# Minibinder edits against ribonuclease P protein component 2 (Candidatus Bathyarchaeota)

Target, ribonuclease P protein component 2: MYAWFWGEKGVMVRVGRGKRRYLLFHLTTEGGRPEAWRVEKAVYEAYKKLFGVKGLSEAELAWISYEENSGFGILRCSHRAVARVRTALTLIDELDGRKARICTVRVSGTGKTLKKTLSQMKSS

Starting design, a 78-residue minibinder: SDDDVDVDELMERLENEKDEEGIDRIVLALIELMQDGKLSPEQYARVKKFLREFYATWPRNIDGDDDDDDDDDDDDDD

In silico complex, binder last:
Amino acid sequence: MYAWFWGEKGVMVRVGRGKRRYLLFHLTTEGGRPEAWRVEKAVYEAYKKLFGVKGLSEAELAWISYEENSGFGILRCSHRAVARVRTALTLIDELDGRKARICTVRVSGTGKTLKKTLSQMKSS
Amino acid sequence: SDDDVDVDELMERLENEKDEEGIDRIVLALIELMQDGKLSPEQYARVKKFLREFYATWPRNIDGDDDDDDDDDDDDDD
């Protein structure tokens, strides 16, 4: 059994299991809201521009959800890629010629936590 | 105090950091400052520009940097 930890710099952390992180992000745009496919494309292209095709592959990005009406979305990536994903999101400053800003609202090891957060914001 | 994080110091530390985890940690600190509204508009713009330029010159660009500098063709490039 290799899945164990001691909380910080242990030499034996979950070796052999990929860790994933989920990011709840929020897009704010000047004017109208872009279509979801444009947001997804912009995110993947921004990442690829910064870190290359190899970096994009290593990030293991997954587009989990995005709601056009609110601008909230959820991404999944390798735990190693969180800082890089957040950088790529933050460096996006326009979409379709409009000013745009993508902020990371929350990062979690489980999608359950983020889906609960997102659901609460919608059912209020 | 501990709450007075100097963005110029963080950017200088980032330029000197060689460890990828150290780089990520500093980048995250800069991003959090940008999102927390603690930066003036001028500082925000400076950090964005810095991060964009930092990664644009990062050796991990797709240009295949393995041997490019080794092969200076007597014309200053490889």

The structures and binding effects on this page were all computed; none was measured in a laboratory.

## V27H + E32Y + Q35T + L51W

Three of these edits sat on the binder's helix 2 and one, L51W, on helix 3. In the starting design, V27 lightly touched the target's A83 and T87, E32 came near R86, and L51 grazed L91. Q35 did more: its side chain hydrogen-bonded to R86 and to the backbone of T104, and it lay against C103.

Predicted binding was greatly reduced, and the starting design remained the best design so far. The model settled on no reliable pose, so there are no new contacts to read. One likely factor is that threonine is shorter than glutamine and less able to span R86, C103 and T104 at once, but four edits came together and none can be singled out.

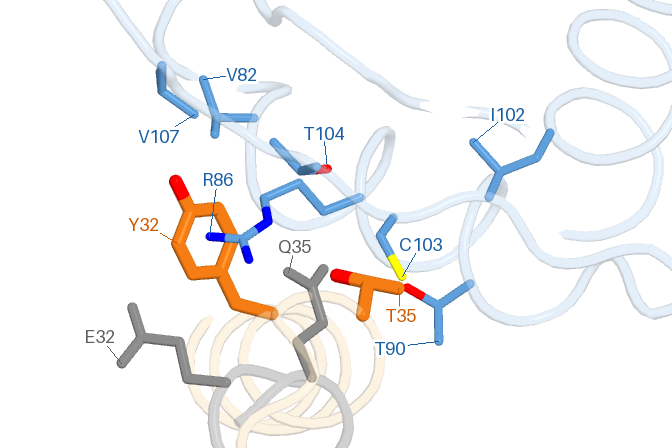
Close-up of Q35T and E32Y, with the variant laid onto the earlier design's pose, near target residues R86, C103 and T104. Each close-up shows one of several predicted models, with close polar atoms joined by dashes; some don't hold up in repeat predictions, and the text doesn't count them.

## I31A + I62Y

I31, in the middle of helix 2, packed against the target's R86 and T87. I62, near the end of helix 3, had no lasting contact with the target.

This variant's predicted binding was greatly reduced, so neither edit was kept. The pose moved, and A31 made only slight contact with T87 and T90. Y62 still found no partner. Elsewhere, D24 exchanged A83 for R84, V27 gained T87, L51 gained L91, and Y55 lost T87. Alanine's much smaller side chain probably left too little surface at position 31, though I62Y was changed at the same time.

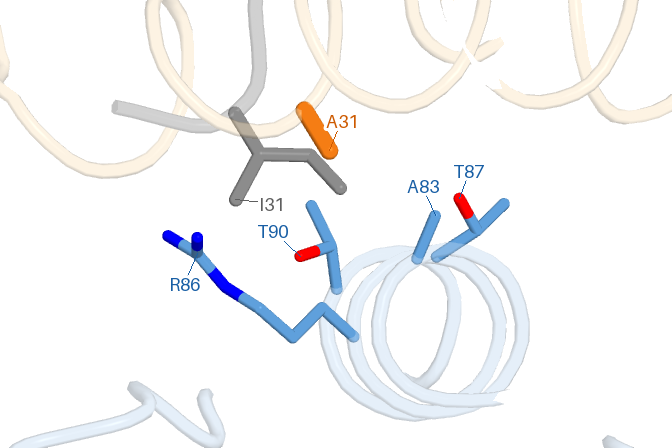
Close-up of I31A beside target residues A83, R86, T87 and T90.

## I31T

Here position 31 changed alone, with isoleucine again giving up its packing on the target's R86 and T87, this time to threonine.

The outcome was another large drop in predicted binding, and I31 stayed in the best design so far. T31 still lay against T87 but no longer against R86, and the pose shifted. Threonine is smaller and more polar than isoleucine, which probably weakened a greasy contact.

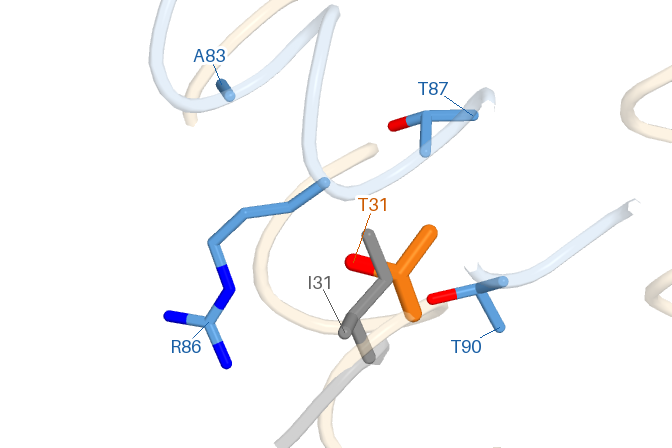
Close-up of I31T beside target residues A83, R86, T87 and T90.

## Q35L

This single edit replaced the glutamine that bonded to the target's R86 and to the backbone of T104 while resting on C103. Leucine is of similar size but has no polar group in its side chain.

Predicted binding was greatly reduced, and Q35 was retained. No dependable pose came out of the model, so L35's contacts are unknown. The likely reason is that leucine cannot form either of glutamine's hydrogen bonds.

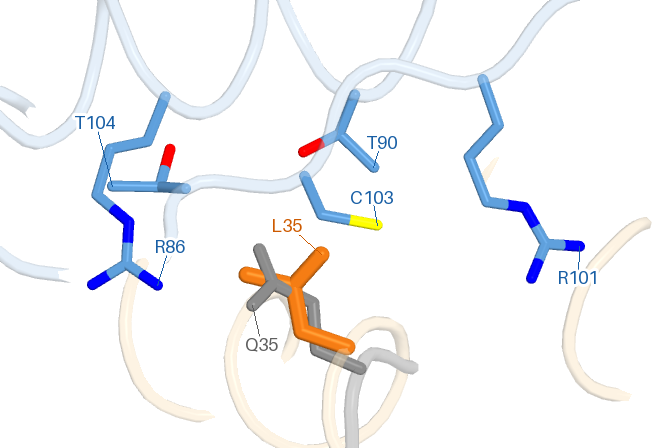
Close-up of Q35L near target residues R86, C103 and T104.

## L28F + R52Q

L28, on helix 2, packed on the target's A83 and R86. R52, on helix 3, formed a salt bridge with D93, hydrogen-bonded to the backbone of L91 and packed on L91 as well.

With both edits in place, predicted binding was greatly reduced, and neither was carried forward. F28 turned to V82 and A83 and lost R86, while Q52 kept only its packing on L91. I31 gained contact with T90 as the pose shifted. Glutamine has no charge with which to pair with D93, which may have contributed, but the effects of the two edits cannot be separated.

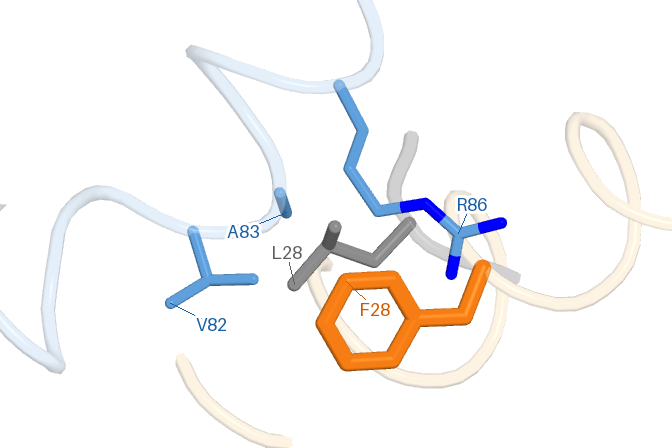
Close-up of L28F beside target residues V82, A83 and R86.

## L28N

Position 28 changed again, this time alone. The leucine packing on the target's A83 and R86 became asparagine, which is slightly smaller and polar.

Predicted binding was improved, and L28N became part of the best design so far. N28 hydrogen-bonded to R86 in place of the old packing. The pose shifted, and R52 lost its hydrogen bond to the backbone of L91. A polar side chain is probably a better neighbor for a charged arginine than a greasy one.

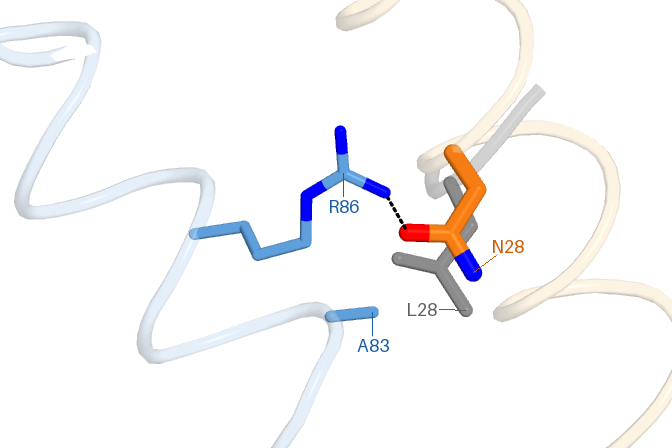
Close-up of L28N beside target residues A83 and R86.

## E32S + Q35E

In the new best design, E32 formed a salt bridge with the target's R86. Q35 packed on C103 and hydrogen-bonded to the backbone of T104. The pair of edits removed an acid at position 32 and added one at position 35, a turn further along the same helix.

Predicted binding was essentially unchanged, and the best design so far kept E32 and Q35. S32 hydrogen-bonded to R86, while E35 took over the salt bridge to R86 and preserved both of glutamine's contacts. The likely explanation is that R86 still had an acidic partner, merely from a different position.

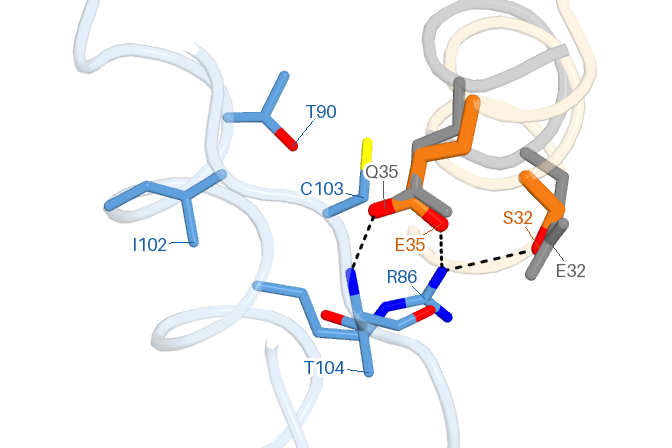
Close-up of Q35E and E32S near target residues R86, C103 and T104.

## N28L + M34I + Q35S + N61F

The first edit restored the original leucine in place of N28, which was hydrogen-bonded to the target's R86. M34 packed on T90, Q35 held C103 and the backbone of T104, and N61, near the end of helix 3, only lightly touched K54.

Predicted binding fell sharply, and all four edits were dropped. L28 packed on A83, I34 stayed on T90, and S35 made just a slight contact with R86. F61 gained packing on F51 and R84, while K48 and R52 gained hydrogen bonds to the backbones of T90 and L91. Those gains did not make up the difference. Serine's short side chain probably cost the contacts at C103 and T104, though the joint edits leave its share uncertain.

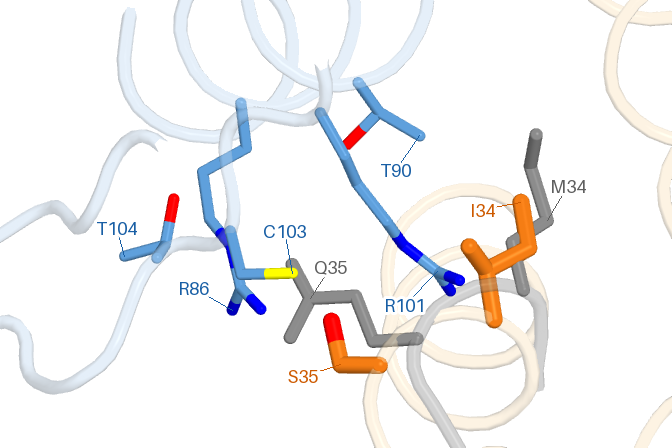
Close-up of Q35S and M34I near target residues T90, R101, C103 and T104.

## I31A

The alanine edit now appeared on its own, in the design carrying N28. As before, I31 packed on the target's R86 and T87.

Again, predicted binding was greatly reduced, and I31 stayed. The binder had no trustworthy pose, so nothing can be said about A31's contacts. With no other edit involved, the loss belongs to this substitution, most likely because alanine offers much less greasy surface.

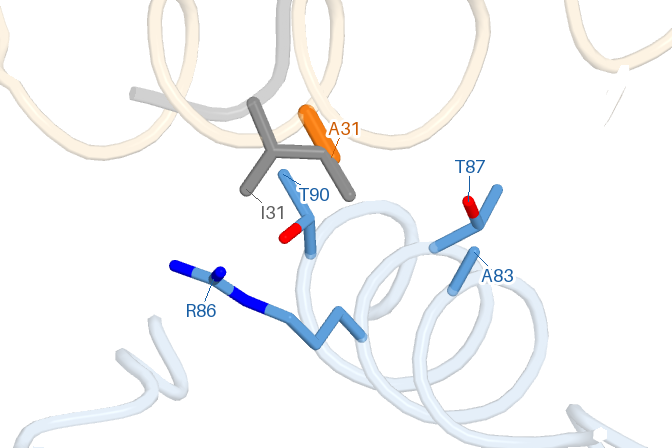
Close-up of I31A beside target residues A83, R86, T87 and T90.

## E32F + D66E

E32 held its salt bridge with the target's R86. D66, in the acidic tail after helix 3, made a slight contact with R80.

Predicted binding was reduced, though less severely than in the I31A variant, and the best design so far was left as it was. F32 had only a faint contact with R86, and E66 had no steady one. Phenylalanine carries no charge to pair with arginine, which is the probable reason, although D66E cannot be excluded as a contributor.

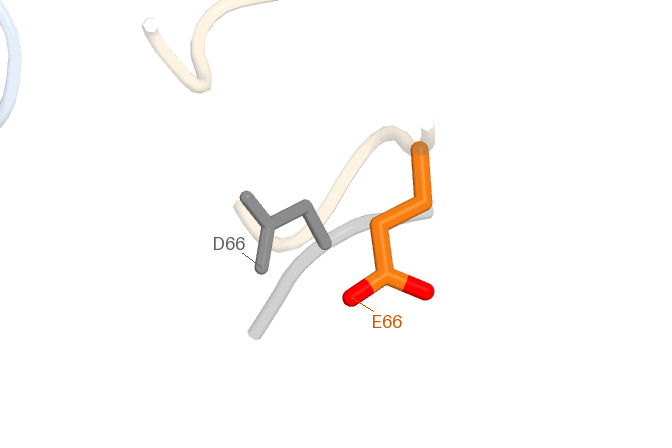
Close-up of D66E, with the old binder laid onto the new pose and no target residue close enough to be drawn.

## V27F + N28S + N61E + D74E

V27 packed on the target's A83, and N28 hydrogen-bonded to R86. N61 and D74, one near the end of helix 3 and the other in the tail, lightly touched K54 and K19 respectively.

The result was a large reduction in predicted binding, and none of the edits was kept. With no settled pose, the new contacts cannot be described. Phenylalanine is much bulkier than valine and may not fit beside A83, but this variant does not isolate that effect.

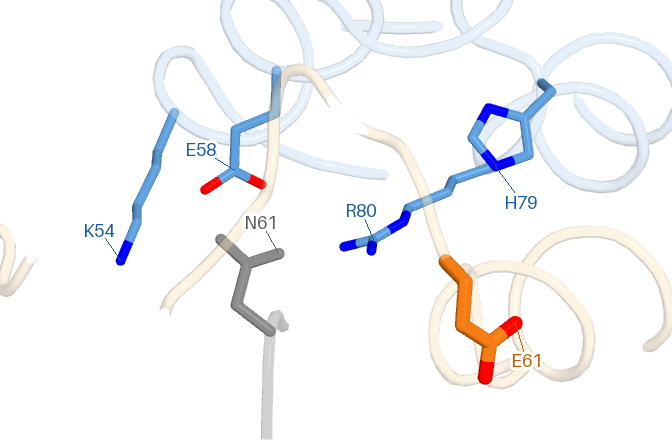
Close-up of N61E, with the variant laid onto the earlier design's pose, near target residues K54, E58, H79 and R80.

## L51F

L51, on helix 3, packed on the target's T87. The edit exchanged one greasy side chain for a larger, aromatic one.

Predicted binding was unchanged, and L51 stayed in the best design so far. F51 on the binder packed on the same T87, and I31 gained contact with T90 as the pose shifted. Both side chains are nonpolar, which probably explains why either was tolerated.

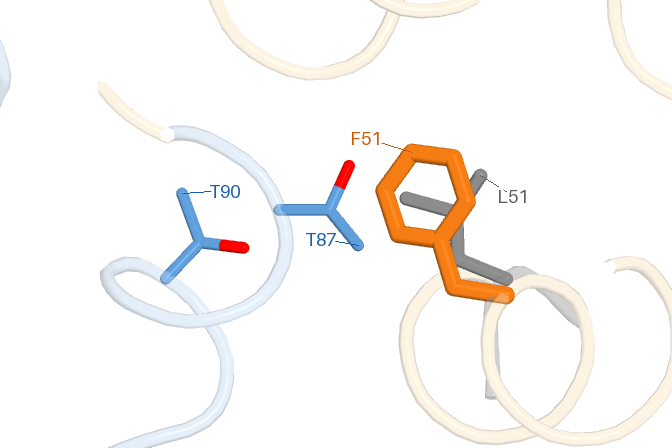
Close-up of L51F beside target residues T87 and T90.

## I23V + Y44R

I23, early in helix 2, had no steady contact with the target. Y44, at the start of helix 3, lightly touched T90 and R101. Its replacement brought a positive charge towards an arginine.

Predicted binding was improved, and both edits were carried forward. V23 still touched nothing steadily. R44 packed on R101 despite the two like charges sitting close together. These contacts do not explain the gain, and the variant does not show which edit was responsible.

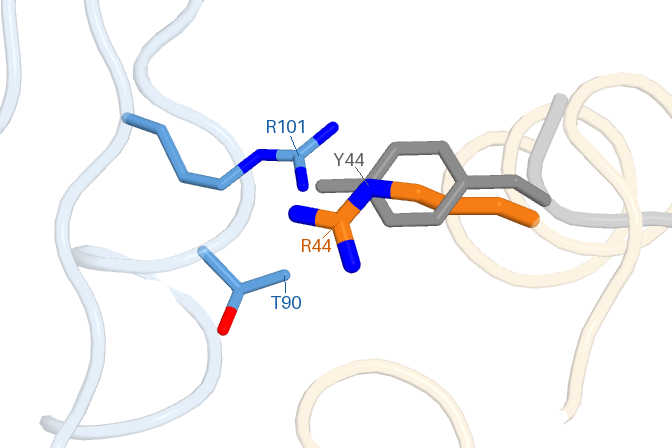
Close-up of Y44R beside target residues T90 and R101.

## Y55W

Y55, on helix 3, packed on the target's F51, R84 and T87. Tryptophan is larger but likewise aromatic, with a polar NH group.

On its own, this edit left predicted binding unchanged, and the best design so far kept Y55. W55 packed on the same three residues and added a hydrogen bond to T87. Keeping an aromatic side chain probably preserved the contact, while the extra bond brought no visible benefit.

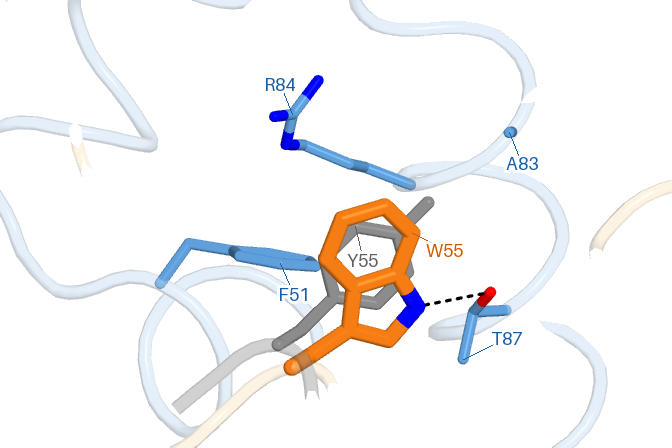
Close-up of Y55W beside target residues F51, A83, R84 and T87.

## R44E + Y55W + P59M + D63A

All four edits were on helix 3. R44 lay against the target's R101 with like charges close together, and Y55 packed on F51, R84 and T87. P59 only lightly touched R84, and D63 had no steady contact.

Predicted binding was improved, and all four edits joined the best design so far. E44 formed a salt bridge with R101, W55 again added its bond to T87, and M59 packed on F51. A63 touched nothing steadily. I31 gained T90, while M34 lost T90 but made a backbone hydrogen bond to R101. K48 gave up its salt bridge with D93 and ended near R101, another like charge. Replacing a repulsive pairing at R101 with an attractive one is a plausible cause, but the credit remains shared: only Y55W had been tried alone, without effect.

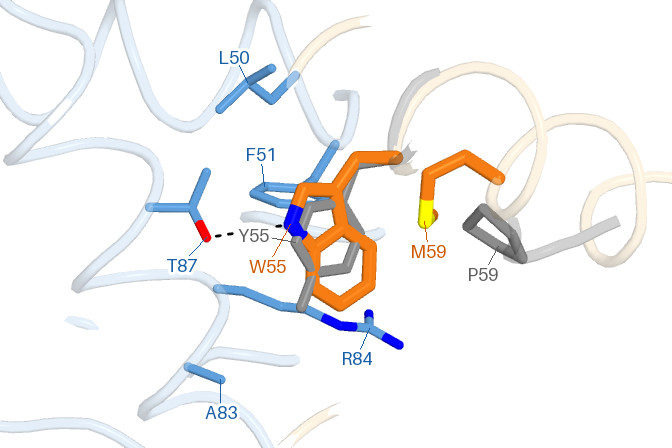
Close-up of Y55W and P59M beside target residues L50, F51, R84 and T87.

## E32A + E44K + L51Q + D70E

E32 and E44 formed salt bridges with the target's R86 and R101. L51 packed on T87, and D70, in the tail, had no steady contact.

Predicted binding was greatly reduced, and the best design so far stood. The model gave no pose firm enough to interpret. Two acids facing target arginines had been removed, one of them replaced by a positive charge, which probably did much of the harm. L51Q may also have contributed.

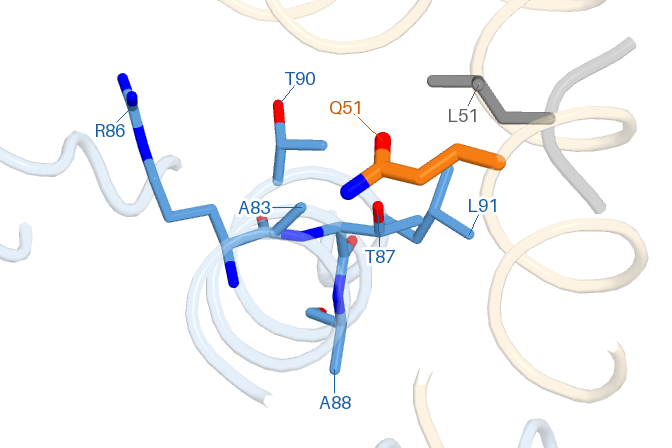
Close-up of L51Q, with the variant laid onto the earlier design's pose, near target residues T87, T90 and L91.

## Final design

The best design overall was the one reached with R44E + Y55W + P59M + D63A. Relative to the start, it carries I23V, L28N, Y44E, Y55W, P59M and D63A, and its predicted binding is much improved.

Final design: SDDDVDVDELMERLENEKDEEGVDRIVNALIELMQDGKLSPEQEARVKKFLREFWATWMRNIAGDDDDDDDDDDDDDD

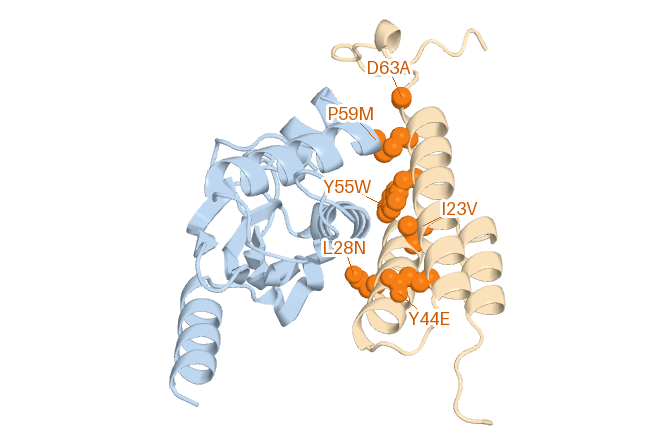
The whole final complex, with the target in pale blue, the binder in pale orange and the side chains that differ from the start as orange spheres.

## What this target wants from a binder

The target presents a row of arginines beside small and greasy patches, and the predictions favor a binder that answers each in kind.

For the arginines, they favor acids. In the final model, E20 pairs with R80 and R84, E32 with R86, and E44 with R101. E20 was never varied. At position 32, tyrosine, phenylalanine and alanine all appeared in variants that lost predicted binding, always with other edits; serine was tolerated when position 35 became an acid. Position 44 is less settled, since arginine there also came with an improvement. Asparagine at 28 is better supported: as a single edit, it improved on leucine.

Position 35 calls for a side chain that is both long and polar. Glutamine reaches C103 and the backbone of T104, and glutamate did the same when paired with E32S. Leucine failed alone, while threonine and serine failed in company.

The greasy contacts center on I31, where alanine and threonine each caused a large predicted loss as single edits. Position 51 accepts leucine or phenylalanine, and position 55 accepts tyrosine or tryptophan. M59 adds packing on F51, but its own value is untested. Valine at 27 is a sensible default beside A83, as histidine and phenylalanine appeared only in failed combinations. R52, which holds L91, is also worth keeping, although its one replacement was tested alongside L28F.

The predictions therefore advise against trimming I31, removing the polar reach of position 35, or leaving R86 without an acidic partner. Edits at positions without steady target contact, such as 23 and 63, have no demonstrated effect of their own.